Biochemist: How does a nanobody grip a mostly helical surface where hydrophobic side chains lie among acids, bases and amides? That is the problem at this site on the HTH-type transcriptional repressor yvoA.

The target sequence is MEWKLDDSRPIWPQLKEQLIIAIVAGRFQMGGSFPTVRELAEDAGVNRNTMQRALSELEHDGFVITNRTAGRTVTTDEGLVARMKEQIAMQNIEKFIREMEAIGYGADDIVKMIQERGVEKK

The starting nanobody is EVQLVESGGGVVQPGGSLRLSCAASGFTSAYNDWAWYRQAAGIERELIASIRFWGRTDYVDSVKGRFTISRDNSENTMYLQMNSLRAEDTGLYYCARGDYFTGESDYWGQGTLVTVSS

In silico complex, binder last:
């Protein structure tokens, strides 16, 4: 994975967020093998306990499942993944609107600017 | 902006029940996480119940089995059903909007008072 970690903030929530984005983007196949704590910690250059903390949250919320014979696997709960994808999208939309309003654009202006830019449908 | 208004607090005997409501207005959506906090006199505000926008609920041990968080997205309203109330449940109860990734709350209500006494 390509990690973007900011040392000025706690690391484990950033790991959690970036792993969830990777899952919802389909970078790990649903029901497929998920990397070990050691592999992820080495890849991210972080302490193994920090990565374990992030993974514990993913397991608690049902995004990864620990199997005795298959190690960790990605959830098969399509509803969970779809709902999380929507939450991420809406958070980005809310942030975008807030930033545009901070520099003086209203809702009608924002919609017009998006339409003029030619948002891709494909 | 989001505004949260709690209601349903009051005085109740030990063993009794109350149902708290939190009405949300402003920019809200079905994609938000919600939480209840309580603050007893002289103590820091504590998280007691949360609900993820996909429906997963979490509770602190002291309220498990007695309190139930729920929500009605069609009414932009969240609820806390409190059963088997105890004197130690007395306090101000706050509704909050949460951010799943940070675990922090960005909008708060003003609180509703719950008093459990004989």
């Amino acid at each position: 994975m390509e990690w973007k970690l900011d040392d000025s903030r706690p690391i484990w929530p950033q790991l959690k967020e970036q792993l969830i984005i990777a899952i919802v983007a389909g970078r790990f196949q649903m029901g497929g093998s998920f990397p070990t704590v050691r592999e992820l910690a080495e890849d991210a250059g972080v302490n193994r306990n920090t990565m374990q903390r992030a993974l514990s949250e993913l397991e608690h919320d049902g995004f990864v499942i620990t199997n005795r014979t298959a190690g960790r696997t990605v959830t098969t709960d399509e509803g969970l993944v779809a709902r999380m994808k929507e939450q991420i999208a809406m958070q980005n939309i809310e942030k975008f609107i807030r930033e545009m309003e901070a520099i003086g654009y209203g809702a009608d202006d924002i919609v017009k600017m998006i339409q003029e830019r030619g948002v891709e449908k494909k | 902006e989001v505004q949260l208004v709690e209601s349903g607090g009051g005085v109740v005997q030990p063993g009794g029940s109350l149902r708290l409501s939190c009405a949300a207005s402003g920019f809200t959506s079905a994609y938000n996480d919600w939480a209840w906090y309580r603050q007893a006199a002289g103590i820091e505000r504590e998280l007691i119940a949360s609900i993820r926008f996909w429906g997963r609920t979490d509770y602190v041990d002291s309220v498990k089995g007695r309190f139930t968080i729920s929500r009605d997205n069609s009414e932009n309203t969240m609820y806390l059903q409190m059963n088997s109330l105890r004197a130690e449940d007395t306090g101000l109860y706050y509704c909050a909007r949460g951010d799943y990734f940070t675990g922090e709350s960005d909008y708060w209500g003003q609180g509703t008072l719950v008093t459990v006494s004989s």

Structural biologist: All structures and binding effects here are predicted by computation, and none is measured. Numbering runs sequentially along each chain, without an antibody scheme. The nanobody starts with its three binding loops on the target: Y31 in CDR1; F53, W54, R56 and D58 in CDR2; and Y100 and F101 in CDR3.

Biochemist: Call the best nanobody so far the parent. What does F to D at position 101 do?

Structural biologist: It ranks worse. F101 lies against target E17, I20, I88 and Q91, whereas the aspartate design has no reliable pose. A small charged group probably suits that partly hydrophobic patch poorly.

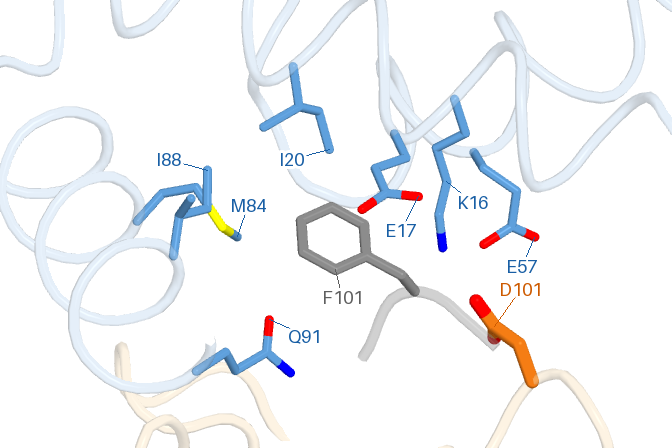
F to D at position 101, overlaid on the parent's pose, with the old side chain gray, the new one orange and target residues, including I20 and I88, blue. In every panel, a dashed line is a polar contact in that particular model; some don't hold up in repeat predictions, and the text doesn't count them.

Biochemist: And A to Y at position 30, in CDR1?

Structural biologist: A predicted gain, so this becomes the parent. Alanine has no steady contact, while tyrosine reaches target Q91, E94, K95 and R98 and makes a backbone hydrogen bond to Q91. The added surface plausibly outweighs nanobody F101 losing touch with target I20 and I88.

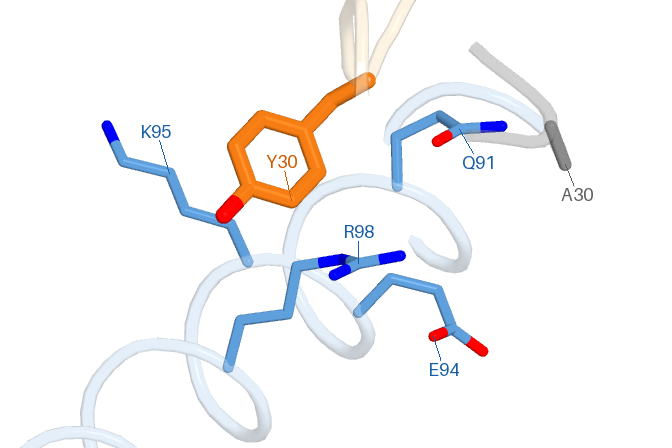
A to Y at position 30 near target Q91, E94, K95 and R98, with the old binder overlaid on the new pose.

Biochemist: Next door, Y to F at position 31?

Structural biologist: The ranking holds level, and Y31 stays. Removing the hydroxyl removes a hydrogen bond to target N92, but the ring still meets Q91 and adds I88. That bond seems dispensable in this pose.

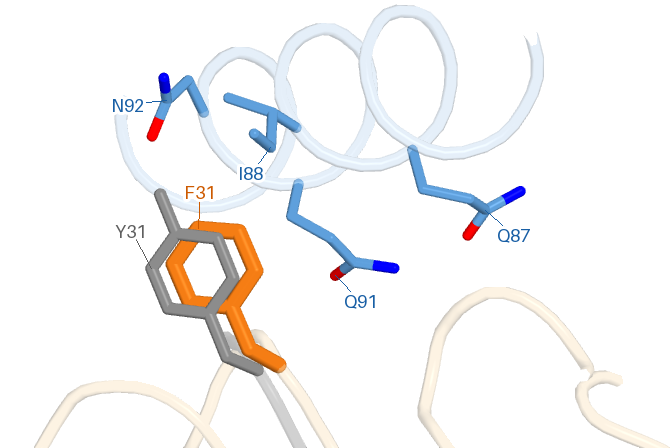
Y to F at position 31, beside target I88, Q91 and N92.

Biochemist: What about Y to L at position 30?

Structural biologist: It ranks about the same, so tyrosine remains. Of tyrosine's partners, leucine keeps only target K95. Meanwhile, nanobody Y31 picks up target I88 and nanobody F101 regains target I20, which may compensate.

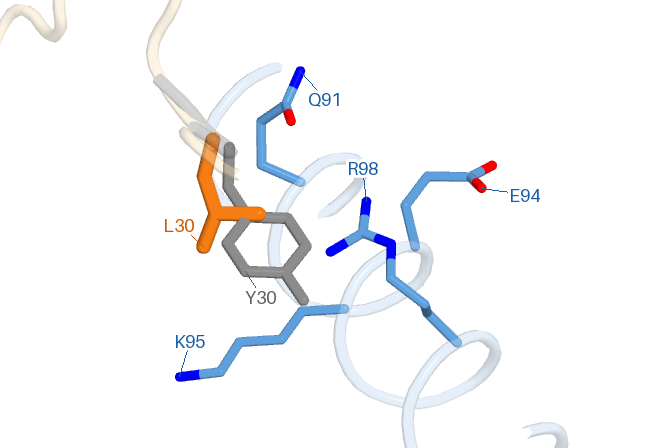
Y to L at position 30, with target Q91, E94, K95 and R98.

Biochemist: Also in CDR1, F to H at position 27?

Structural biologist: No appreciable change, and the parent stands. Phenylalanine rests against target R98, while histidine hydrogen-bonds to it, apparently an even trade.

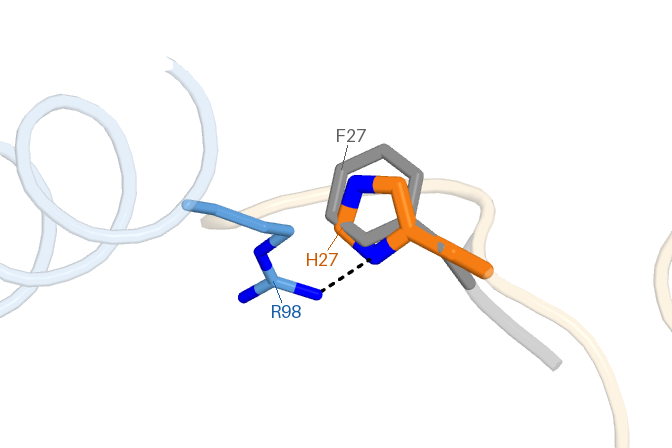
F to H at position 27, beside target R98.

Biochemist: How does W to M at position 34 fare?

Structural biologist: It brings a large predicted gain and is carried forward. Neither side chain at this CDR1 position steadily touches the target, but the pose shifts. Nanobody Y30 leaves target E94 and K95 for packing and hydrogen bonds with target R83, and nanobody F27 leaves target R98. The smaller, flexible methionine may let the loop settle differently.

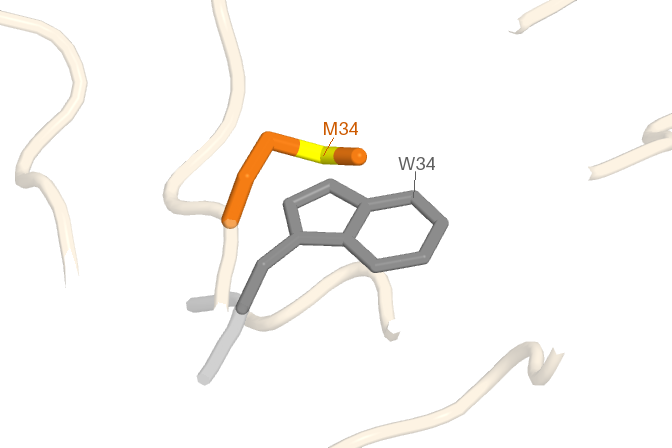
W to M at position 34, with no target residue close enough to draw.

Biochemist: In CDR2, F to W at position 53?

Structural biologist: That design ranks far worse. F53 fits against target R83, M84 and Q87, with a backbone hydrogen bond to R83. Tryptophan yields no dependable pose, suggesting that its double ring is too bulky here.

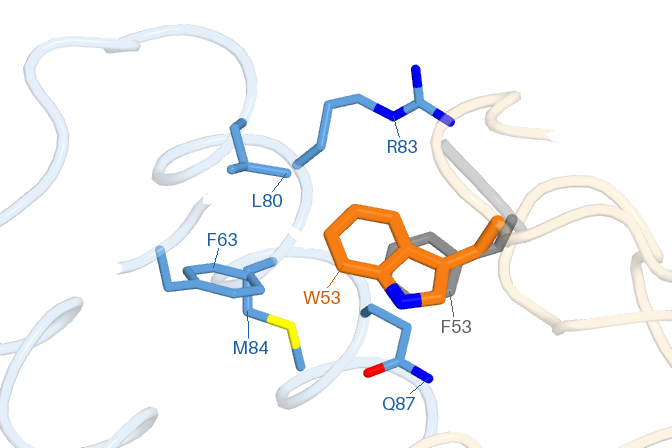
F to W at position 53, among target R83, M84 and Q87.

Biochemist: And S to Y at position 105, in CDR3?

Structural biologist: It ranks better and becomes the parent. Neither residue makes lasting target contact, and hydrogen bonds from nanobody Y31 to target E86 and from nanobody F53 to target R83 disappear. The contacts do not explain the gain.

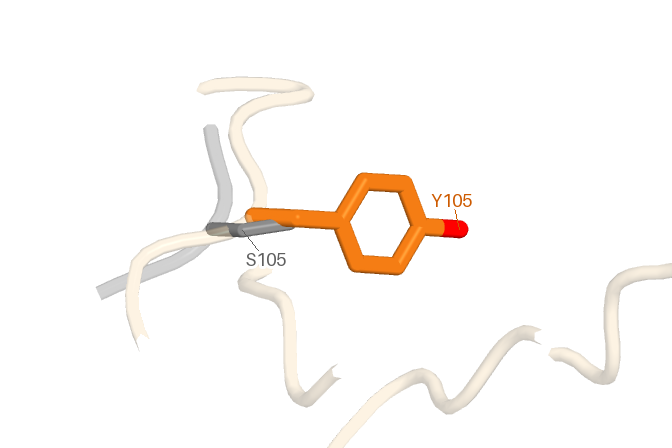
S to Y at position 105, with no target residue within drawing range.

Biochemist: What follows from D to A at position 99?

Structural biologist: A large predicted loss. Either residue only grazes target Q91, though nanobody Y30 and Y31 lose packing against target E86 and Q87, respectively. Aspartate might support the shape of CDR3, but its direct contacts leave the result unexplained.

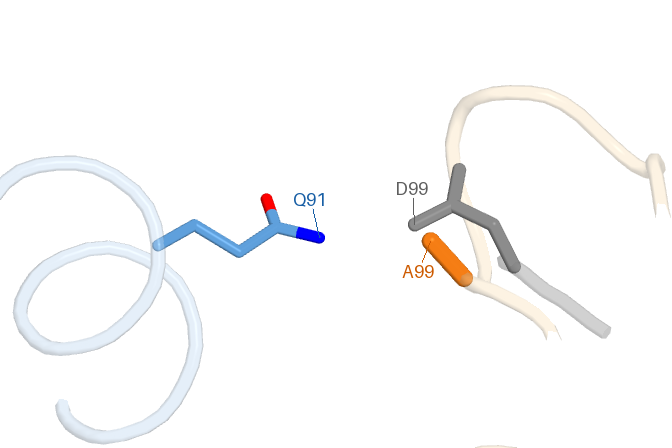
D to A at position 99, near target Q91.

Biochemist: Back in CDR2, R to E at position 56?

Structural biologist: This ranks far worse. Arginine lies along target H60 and hydrogen-bonds to both its backbone and its side chain, while glutamate holds no steady contact. Glutamate is shorter and cannot donate hydrogen bonds as arginine does, and nearby target D61 may repel it.

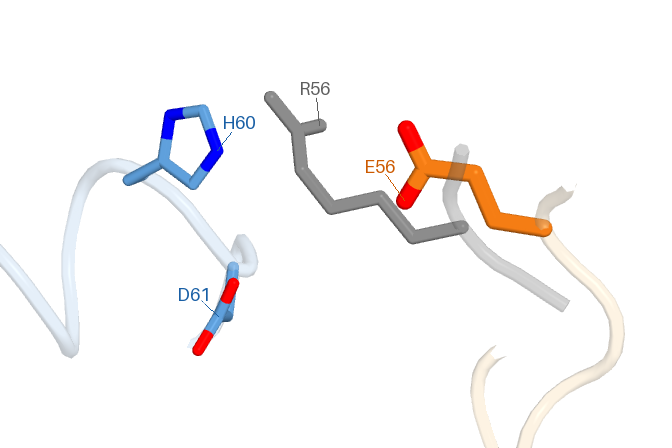
R to E at position 56, beside target H60 and D61.

Biochemist: And D to S at position 58?

Structural biologist: The substitution gives a predicted loss. Aspartate contacts and hydrogen-bonds to target H60, which serine only brushes, probably for lack of reach. Nanobody Y30 also moves from target R83 toward Q91 and E94, so the effect may not be purely local.

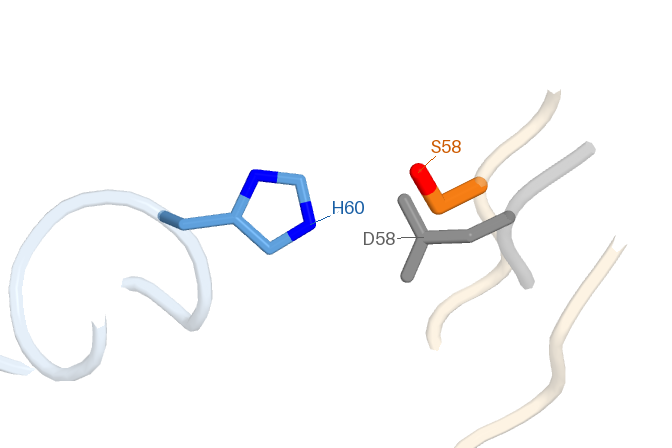
D to S at position 58, beside target H60.

Biochemist: What does R to Y at position 52 do?

Structural biologist: It ranks far worse. In the parent, this CDR2 arginine forms a salt bridge with target D61. Neutral tyrosine merely skims target H60 and D61. Nanobody W54 also loses target F63 and M84, and nanobody D58 its hydrogen bond to target H60, so the bridge may help seat the whole loop.

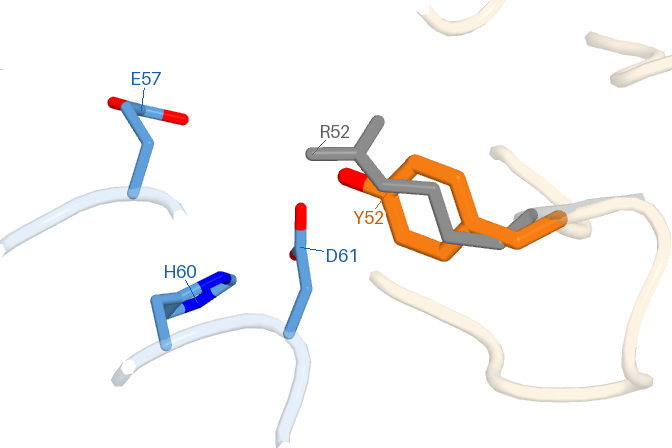
R to Y at position 52, near target E57, H60 and D61.

Biochemist: And R to T at position 52?

Structural biologist: A large predicted loss, with no trustworthy pose. Threonine is short and uncharged, so it presumably cannot replace the pairing with target D61.

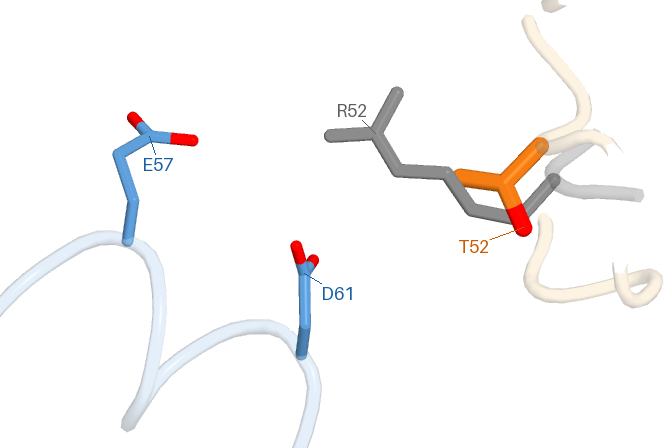
R to T at position 52, near target E57 and D61.

Biochemist: Returning to CDR1, Y to W at position 30?

Structural biologist: The design ranks far worse. Tyrosine now packs against and hydrogen-bonds to target R83 and E86, whereas tryptophan retains only the backbone bond to R83. The phenol seems to fit this charged pair better. Leucine's level result belongs to the earlier pose, with different neighbours, and may not carry over.

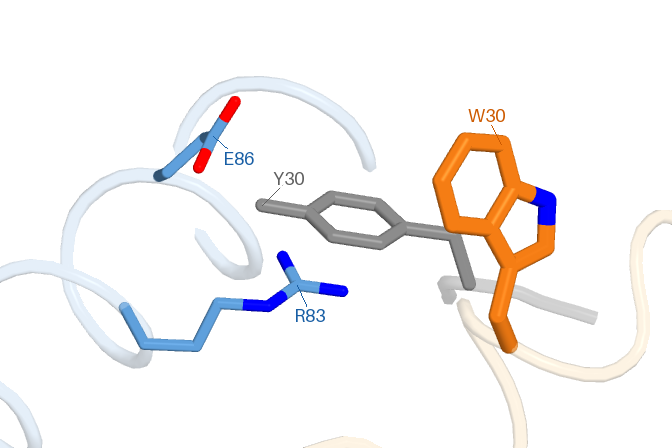
Y to W at position 30, beside target R83 and E86.

Biochemist: What about R to E at position 52?

Structural biologist: The predicted loss is large. The salt bridge gives way to a negative charge near target E57 and D61, and CDR1 contacts rearrange. Repulsion probably contributes, but losing arginine's bridge is the likely common thread with tyrosine and threonine.

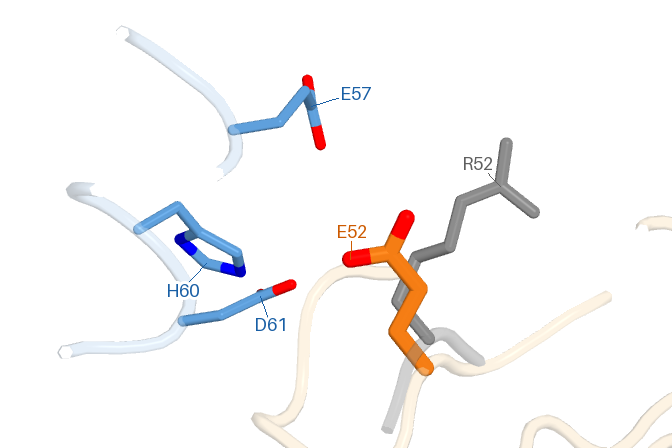
R to E at position 52 near target E57, H60 and D61, with the old binder overlaid on the new pose.

Biochemist: In CDR3, Y to D at position 100?

Structural biologist: It ranks far worse. Y100 nestles against target K16, I20, D61 and M84, with a hydrogen bond to D61 and a backbone one to K16. The aspartate design finds no convincing pose, plausibly because it removes the ring and brings another acid toward target D61.

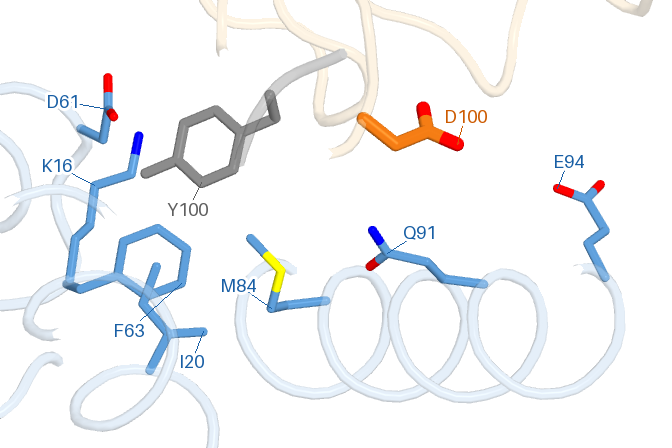
Y to D at position 100, overlaid on the parent's pose near target K16, I20, D61 and M84.

Biochemist: Which design ranks best overall?

Structural biologist: The one combining A to Y at position 30, W to M at position 34 and S to Y at position 105. It ranks far better than the start, with moderate confidence in its predicted interface.

Its sequence is EVQLVESGGGVVQPGGSLRLSCAASGFTSYYNDMAWYRQAAGIERELIASIRFWGRTDYVDSVKGRFTISRDNSENTMYLQMNSLRAEDTGLYYCARGDYFTGEYDYWGQGTLVTVSS

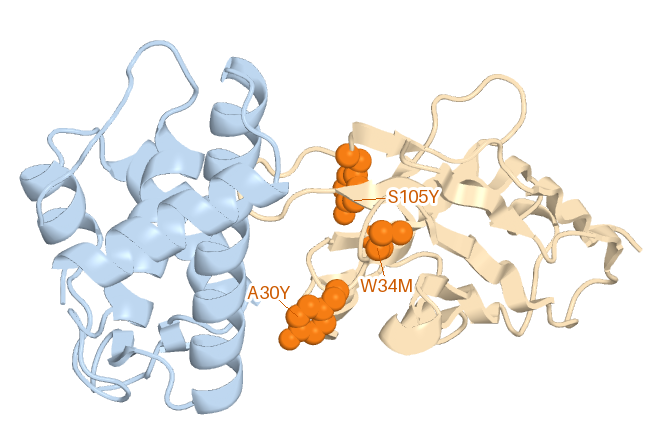
The whole final complex, with the target pale blue, the nanobody pale orange and its substituted Y30, M34 and Y105 side chains as orange spheres.

Biochemist: So what does this target want from a binder?

Structural biologist: The predictions favor aromatic rings around target M84, supplied by nanobody F53, W54, Y100 and F101. Beside them, they favor arginine at 52 to pair with target D61, and arginine at 56 and aspartate at 58 to hydrogen-bond with target H60. In CDR1, tyrosine at 30 suits target R83 and E86, while a ring at 31 covers target Q87 and M90. Nanobody M34, D99 and Y105 are favored despite little or no direct contact.

They disfavor aspartate in place of the rings at 100 and 101, tryptophan at 30 or 53, trimming the aspartates at 58 and 99, glutamate at 56, and giving up the arginine at 52.